# Design review: a minibinder against a DUF86 domain-containing protein

The target was a DUF86 domain-containing protein from Bacteria candidate phyla.

Target sequence: MKAAKKDYGVYLHDIVSAIGKIRAYTKESRDLFFKDEKTQDAVIRQFSIVGEAAAKLPSSMKGQYAEIPWKQIIGMRNIIVHDYSEIDLTTIWDTIEKGLPVLEKTVVAMLKNLSK

Starting binder sequence: MSEELERFFREIFSRVERFGEEGLYAAFFMLADPEVRRLLRREFARMSPEEFEALMREVRARIEAVPGVSRETVERFLEILRRIYRRAKRR

This is the structural model for those sequences.
């Protein structure tokens, strides 16, 4: 890592904020998510934002948290709304339910380490 | 089975062995990656139903061998793979 103290906290906060939005958009029910195209589009956009923010984090920082598949998360920045029909909504929902808590827990830990 | 597909499952098995159920939860991000889904779609299209089911049995056995991974989470993971397979065969 370069000696310059860049505030990578901005990108970590962007990830936490995006996760919060996904939860807010989907808190009502799984069935609503599967029926409501606006909710689906909003969620997919937030996954893209997560991927873009993750891409801006230094490799050394990400390497300390190997439980997260950073390469694939960064790849989500390439999720394109108009290619939406190729995305399995079940996969997205299971990622929200099972994967996002792991990512959020990790990013919160990363933020705490930056403050020390 | 191609080397790329073998590498994909080997990474999942490694994560589950290292991190338990949280490793499997993280693997859902891997299935959300468009590049991974294109790989799986391409490879699954080449499989007969019998070959695909044999793969699913192997994947299940490998993940269930790790203590503490819930059967519900394994079933959800396998169901995603089955949906990808069904879509690959429709085209």
């Amino acid at each position: 890592m370069k000696a310059a103290k860049k505030d990578y906290g901005v990108y970590l906060h962007d990830i936490v904020s995006a996760i919060g939005k996904i939860r807010a958009y989907t808190k009502e029910s799984r069935d609503l998510f599967f029926k409501d195209e606006k909710t689906q589009d909003a969620v997919i956009r937030q996954f893209s934002i997560v991927g873009e923010a993750a891409a801006k984090l230094p490799s050394s920082m990400k390497g300390q948290y190997a439980e997260i598949p950073w390469k694939q998360i960064i790849g989500m920045r390439n999720i394109i709304v108009h290619d939406y029909s190729e995305i399995d909504l079940t996969t997205i929902w299971d990622t929200i339910e099972k994967g996002l808590p792991v990512l959020e827990k990790t990013v919160v830990a990363m933020l705490k380490n930056l403050s020390k | 089975m191609s080397e790329e597909l073998e590498r994909f499952f080997r990474e999942i098995f490694s994560r589950v062995e290292r991190f338990g159920e949280e490793g499997l939860y993280a693997a859902f991000f891997m299935l959300a990656d468009p590049e991974v889904r294109r790989l799986l779609r391409r490879e699954f299209a080449r499989m007969s139903p019998e070959e695909f089911e044999a793969l699913m049995r192997e994947v299940r056995a490998r993940i269930e061998a790790v203590p503490g991974v819930s059967r519900e989470t394994v079933e959800r993971f396998l169901e995603i793979l089955r949906r990808i397979y069904r879509r690959a065969k429709r085209r």

All structures and mutation effects described here came from computation, and none was measured in an experiment.

## 1. R15V

R15V, in helix 1 of the binder, was predicted to bind far worse than the starting design. R15 had hydrogen-bonded to the backbone of target A66 and E67 and rested against P69. The mutant could not be placed reliably on the target. Valine is short and has no side-chain hydrogen-bond donor, which may explain the loss. The starting sequence remained the working design.

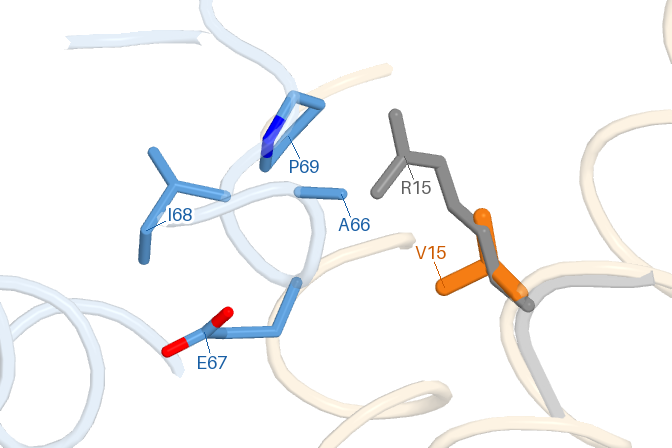
R15V, laid onto the earlier design's pose near target A66, E67, I68 and P69, with the old side chain gray, the new one orange and target residues blue. Dashes in these pictures mark polar contacts in a single prediction; the text counts only contacts that most of the models share.

## 2. A26Q

Predicted affinity fell sharply with A26Q, in helix 2. The alanine had only grazed target E67 and P69, and the glutamine variant gave no trustworthy model of the complex. A plausible reading is that the helix lay too close to this target loop to accommodate a longer, polar side chain.

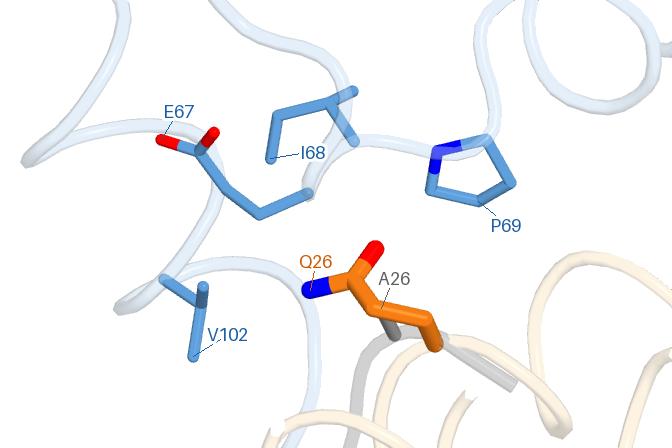
A26Q beside target E67, I68, P69 and V102.

## 3. R18E

The helix 1 mutation R18E was computed to be unfavorable. R18 had made only marginal contact with target A66, and the mutant's binding mode was uncertain, so the contacts did not explain the result. Placing a negative charge in the neighborhood of target E67 may have contributed.

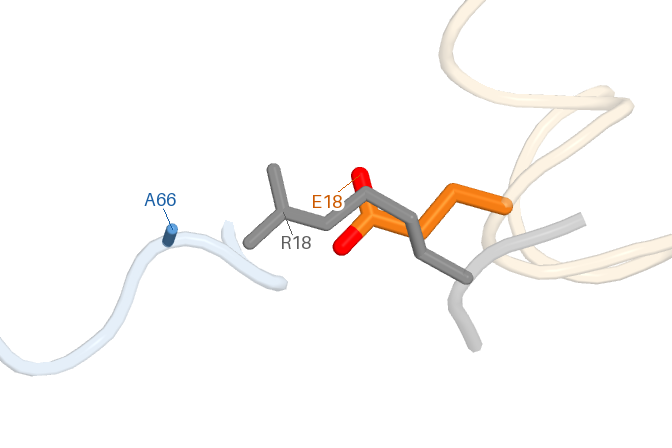
R18E next to target A66.

## 4. R15L

With R15L, the design was expected to be a much weaker binder. No dependable pose emerged. Leucine offers more nonpolar surface than valine for packing against target P69, but it is equally unable to reproduce arginine's hydrogen bonds to the backbone of A66 and E67.

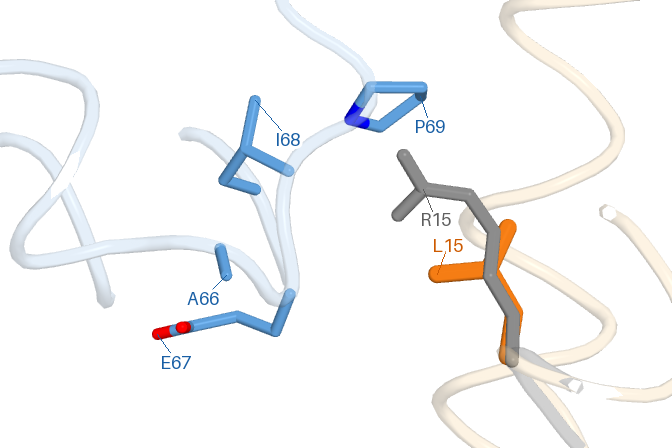
R15L, superimposed on the earlier design's pose, with target A66, E67, I68 and P69.

## 5. I80S

Predicted affinity rose substantially with I80S, in helix 5. The isoleucine had packed against target T91 and D94, whereas serine only brushed them. Elsewhere, binder R37 traded its hydrogen bond to target T91 for a salt bridge with D88, and binder R15 lost its hydrogen bond to the backbone of target E67.

A bulky hydrophobic group may have been a poor match for this polar patch, and a small hydroxyl side chain may have let its neighbors settle more favorably. I80S was carried forward into the working design.

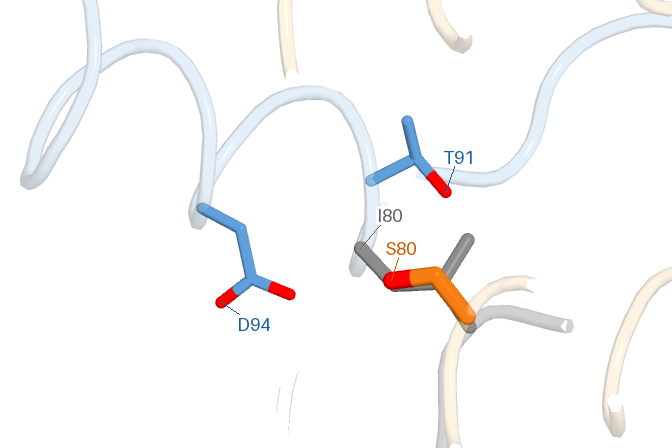
I80S facing target T91 and D94.

## 6. F29Y

F29Y, in helix 2, was predicted to bind far worse than the new working design. F29 had occupied a largely hydrophobic pocket formed by target I73, M76, T95, G99, L100 and L103. The tyrosine variant could not be positioned with confidence. Its added hydroxyl probably lacked either room or a hydrogen-bond partner in that pocket.

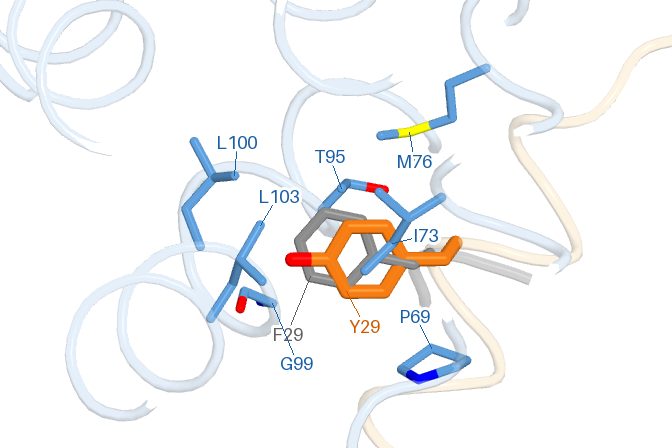
F29Y among target P69, I73, M76, T95, G99, L100 and L103.

## 7. F28N

F28N, one position earlier in helix 2, was computed to be strongly unfavorable. The phenylalanine had lain across target D94, T95 and K98. Asparagine retained the contacts with D94 and T95, including a backbone hydrogen bond to T95, but no longer packed against K98. Binder E22 also lost contact with target V102, while binder R15 regained its bond to target E67 and binder F29 reached target P69. These gains apparently could not replace the broad surface of the ring.

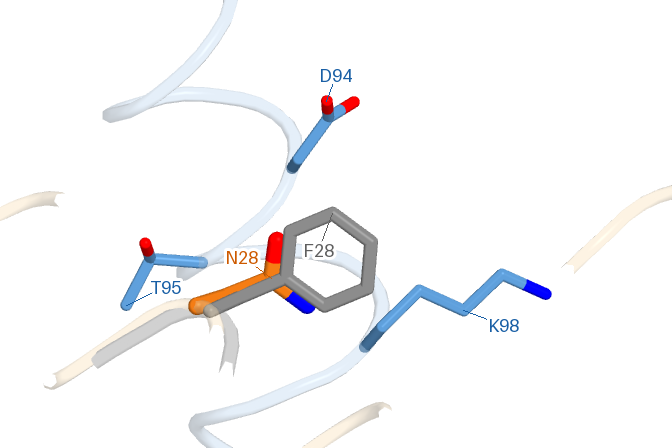
F28N against target D94, T95 and K98.

## 8. R15F

R15F lowered predicted affinity by a large margin. In the working design, R15 had donated a hydrogen bond to the backbone of target A66 and touched P69. Phenylalanine packed against target E67, I68 and P69, and binder F29 also gained contact with P69, but the hydrogen bond was gone. Together with the valine and leucine results, this suggested that nonpolar packing could not substitute for arginine's polar grip on the loop.

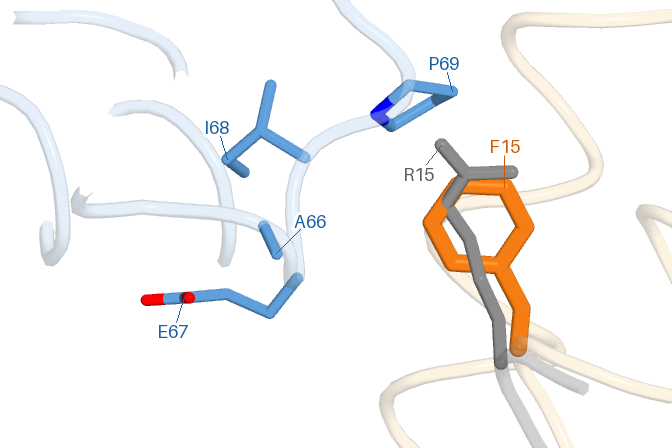
R15F along target A66, E67, I68 and P69.

## 9. R87A

The design carrying R87A, in helix 5, was expected to be a weaker binder. R87 had skimmed the target from S85 to D88, and alanine made no consistent contact. Binder R83 stopped packing against target D88, although binder R37 and S80 gained hydrogen bonds to target T91 and D94, respectively. Even a loosely engaged arginine may have helped through attraction to the target's acidic E86 and D88.

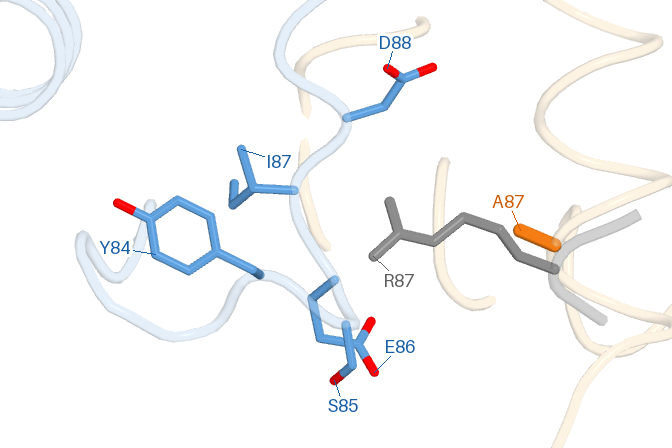
R87A near target Y84, S85, E86, I87 and D88.

## 10. F19H

Predicted affinity fell with F19H, in helix 1. F19 had covered target A66 and E67, while histidine contacted only E67. Binder R15 recovered its hydrogen bond to the E67 backbone, but that did not compensate. The smaller, more polar ring probably packed less well over the loop.

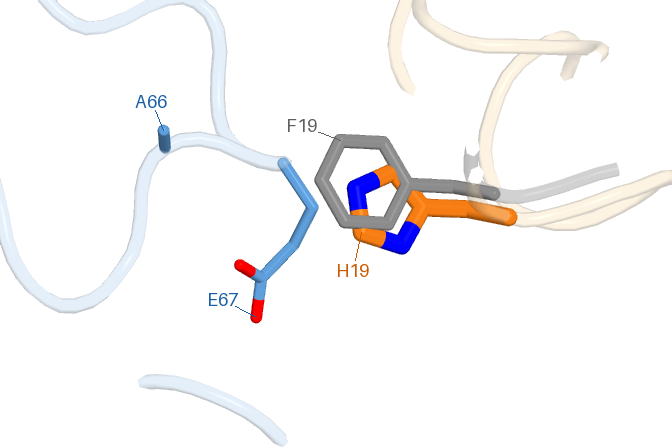
F19H beside target A66 and E67.

## 11. R83I

R83I, in helix 5, was predicted to bind worse. R83 had packed against target D88 and T90 and formed salt bridges with D88 and D94. Isoleucine touched target I87 and T90 but could pair with neither acid. Binder R87 picked up a salt bridge with target D88 and a hydrogen bond to S85, and binder R15 bonded to the backbone of target E67. The lost charge pairs seem to have mattered more.

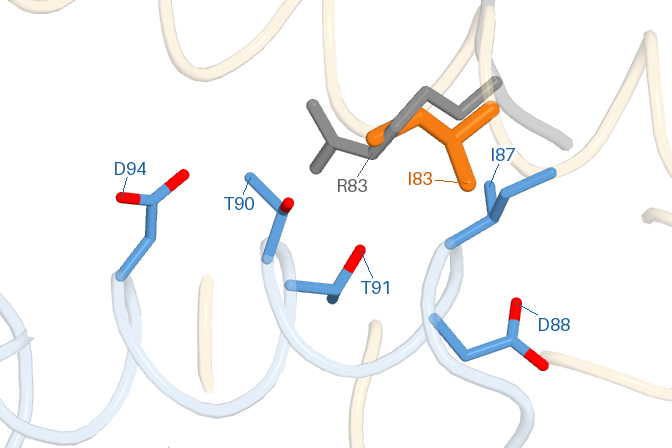
R83I with target I87, D88, T90, T91 and D94.

## 12. R83H

At the same position, R83H was computed to be unfavorable. Histidine made only glancing contact with target T90 and kept neither salt bridge. Binder R37 also lost its bridge to target D88, while binder S80 gained a hydrogen bond to target D94. Histidine is shorter than arginine and mostly uncharged at neutral pH, so both replacements pointed to a need for reach and positive charge.

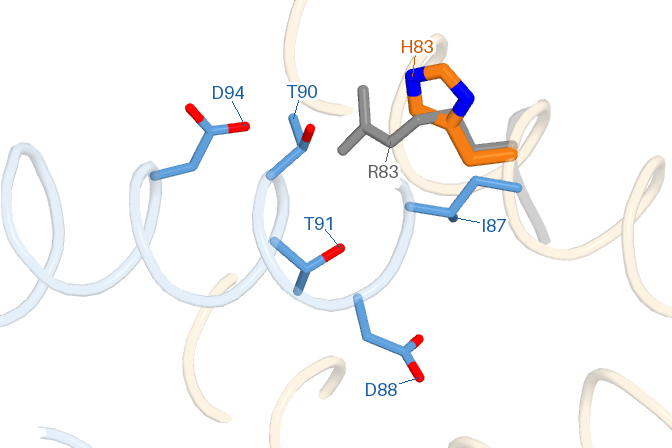
R83H with target I87, D88, T90, T91 and D94.

## 13. A32L

A32L, in helix 2, was expected to give a stronger binder. Alanine had scarcely reached target M76, I79, T91, I92 and T95, whereas leucine packed against F47, M76, I92 and T95. New contacts also formed between binder F29 and target F47, binder L31 and target T91, and binder P34 and target H82, although binder R37 lost its salt bridge with target D88.

Leucine appeared to fill spare hydrophobic space next to binder F29. A32L joined I80S in the working design.

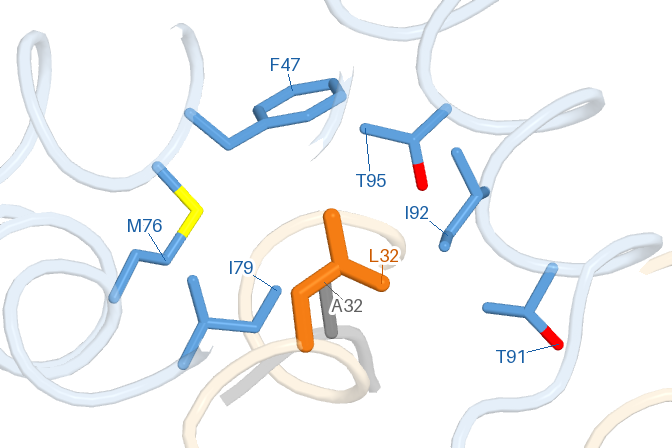
A32L among target F47, M76, I79, T91, I92 and T95.

## 14. D33H

D33H, in the loop between helices 2 and 3, reduced predicted affinity. Aspartate had sat against target Q72 and G75, and histidine kept only Q72. The recently gained contacts of binder F29 with target F47 and binder P34 with target H82 also disappeared. The larger ring may have displaced the turn and loosened the packing on either side.

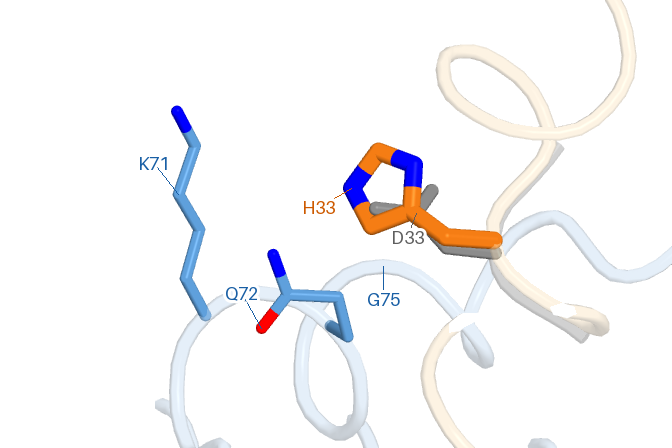
D33H near target K71, Q72 and G75.

## 15. Y25A

The helix 2 mutant Y25A was predicted to bind better. Tyrosine had leaned on target K98 and V102. Alanine kept only the K98 contact, and binder T73 gained a hydrogen bond to that lysine. Removing the ring may have given target K98 room to reach a polar partner on binder helix 5. Y25A was added to the working design.

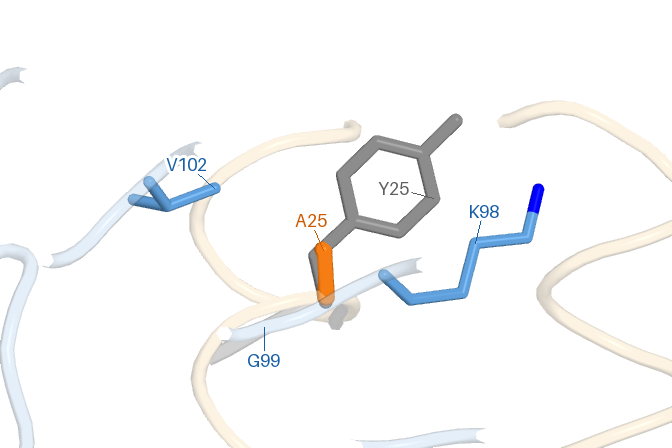
Y25A beside target K98, G99 and V102.

## 16. F28K

Predicted affinity dropped with F28K. Like asparagine, lysine contacted target D94 and T95 but lost the ring's packing against K98. Binder P34 lost contact with target H82, and binder R76 stopped packing against target D94. Repulsion from target K98 may have played a part, but the missing aromatic surface was the explanation that fitted both variants. F28 was retained.

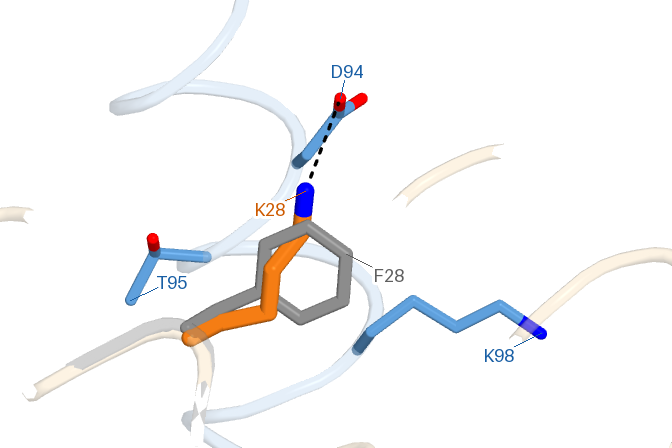
F28K against target D94, T95 and K98.

## The final design and what the target wants

The best design was I80S+A32L+Y25A. It was predicted to bind far better than the starting design, and its interface was modelled with confidence.

Final binder sequence: MSEELERFFREIFSRVERFGEEGLAAAFFMLLDPEVRRLLRREFARMSPEEFEALMREVRARIEAVPGVSRETVERFLESLRRIYRRAKRR

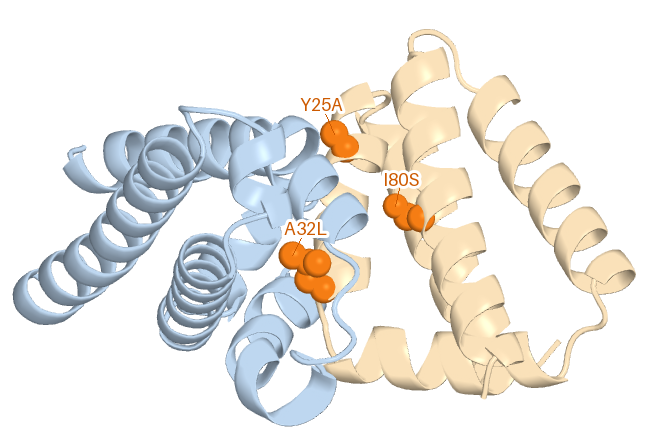
The whole final complex, with the target pale blue, the binder pale orange and the side chains of I80S+A32L+Y25A as orange spheres.

The predictions favored a hydrophobic center on binder helix 2. F29 filled the pocket around target I73, M76, L100 and L103, L32 extended the packing to target F47 and I92, and F28 covered target D94, T95 and K98.

Around that center, they favored binder R15 and F19 against the target's A66 to P69 loop, the former as a hydrogen-bond donor and the latter as a nonpolar ring. At the opposite edge, the target's acidic E86, D88 and D94 suited long, positive side chains, supplied by binder R83 and R87. Small residues were preferred at binder positions 25, 26 and 80, and aspartate was preferred to histidine at 33.

The changes to avoid in the binder, by the same predictions, were nonpolar replacements for R15, more polar replacements for F19, F28 or F29, charge reversal at R18, and removal of the charge at R83 or R87. Added bulk was computed to help in the hydrophobic space at position 32, while removing bulk helped at 25 and 80, beside the target's charged K98 and D94.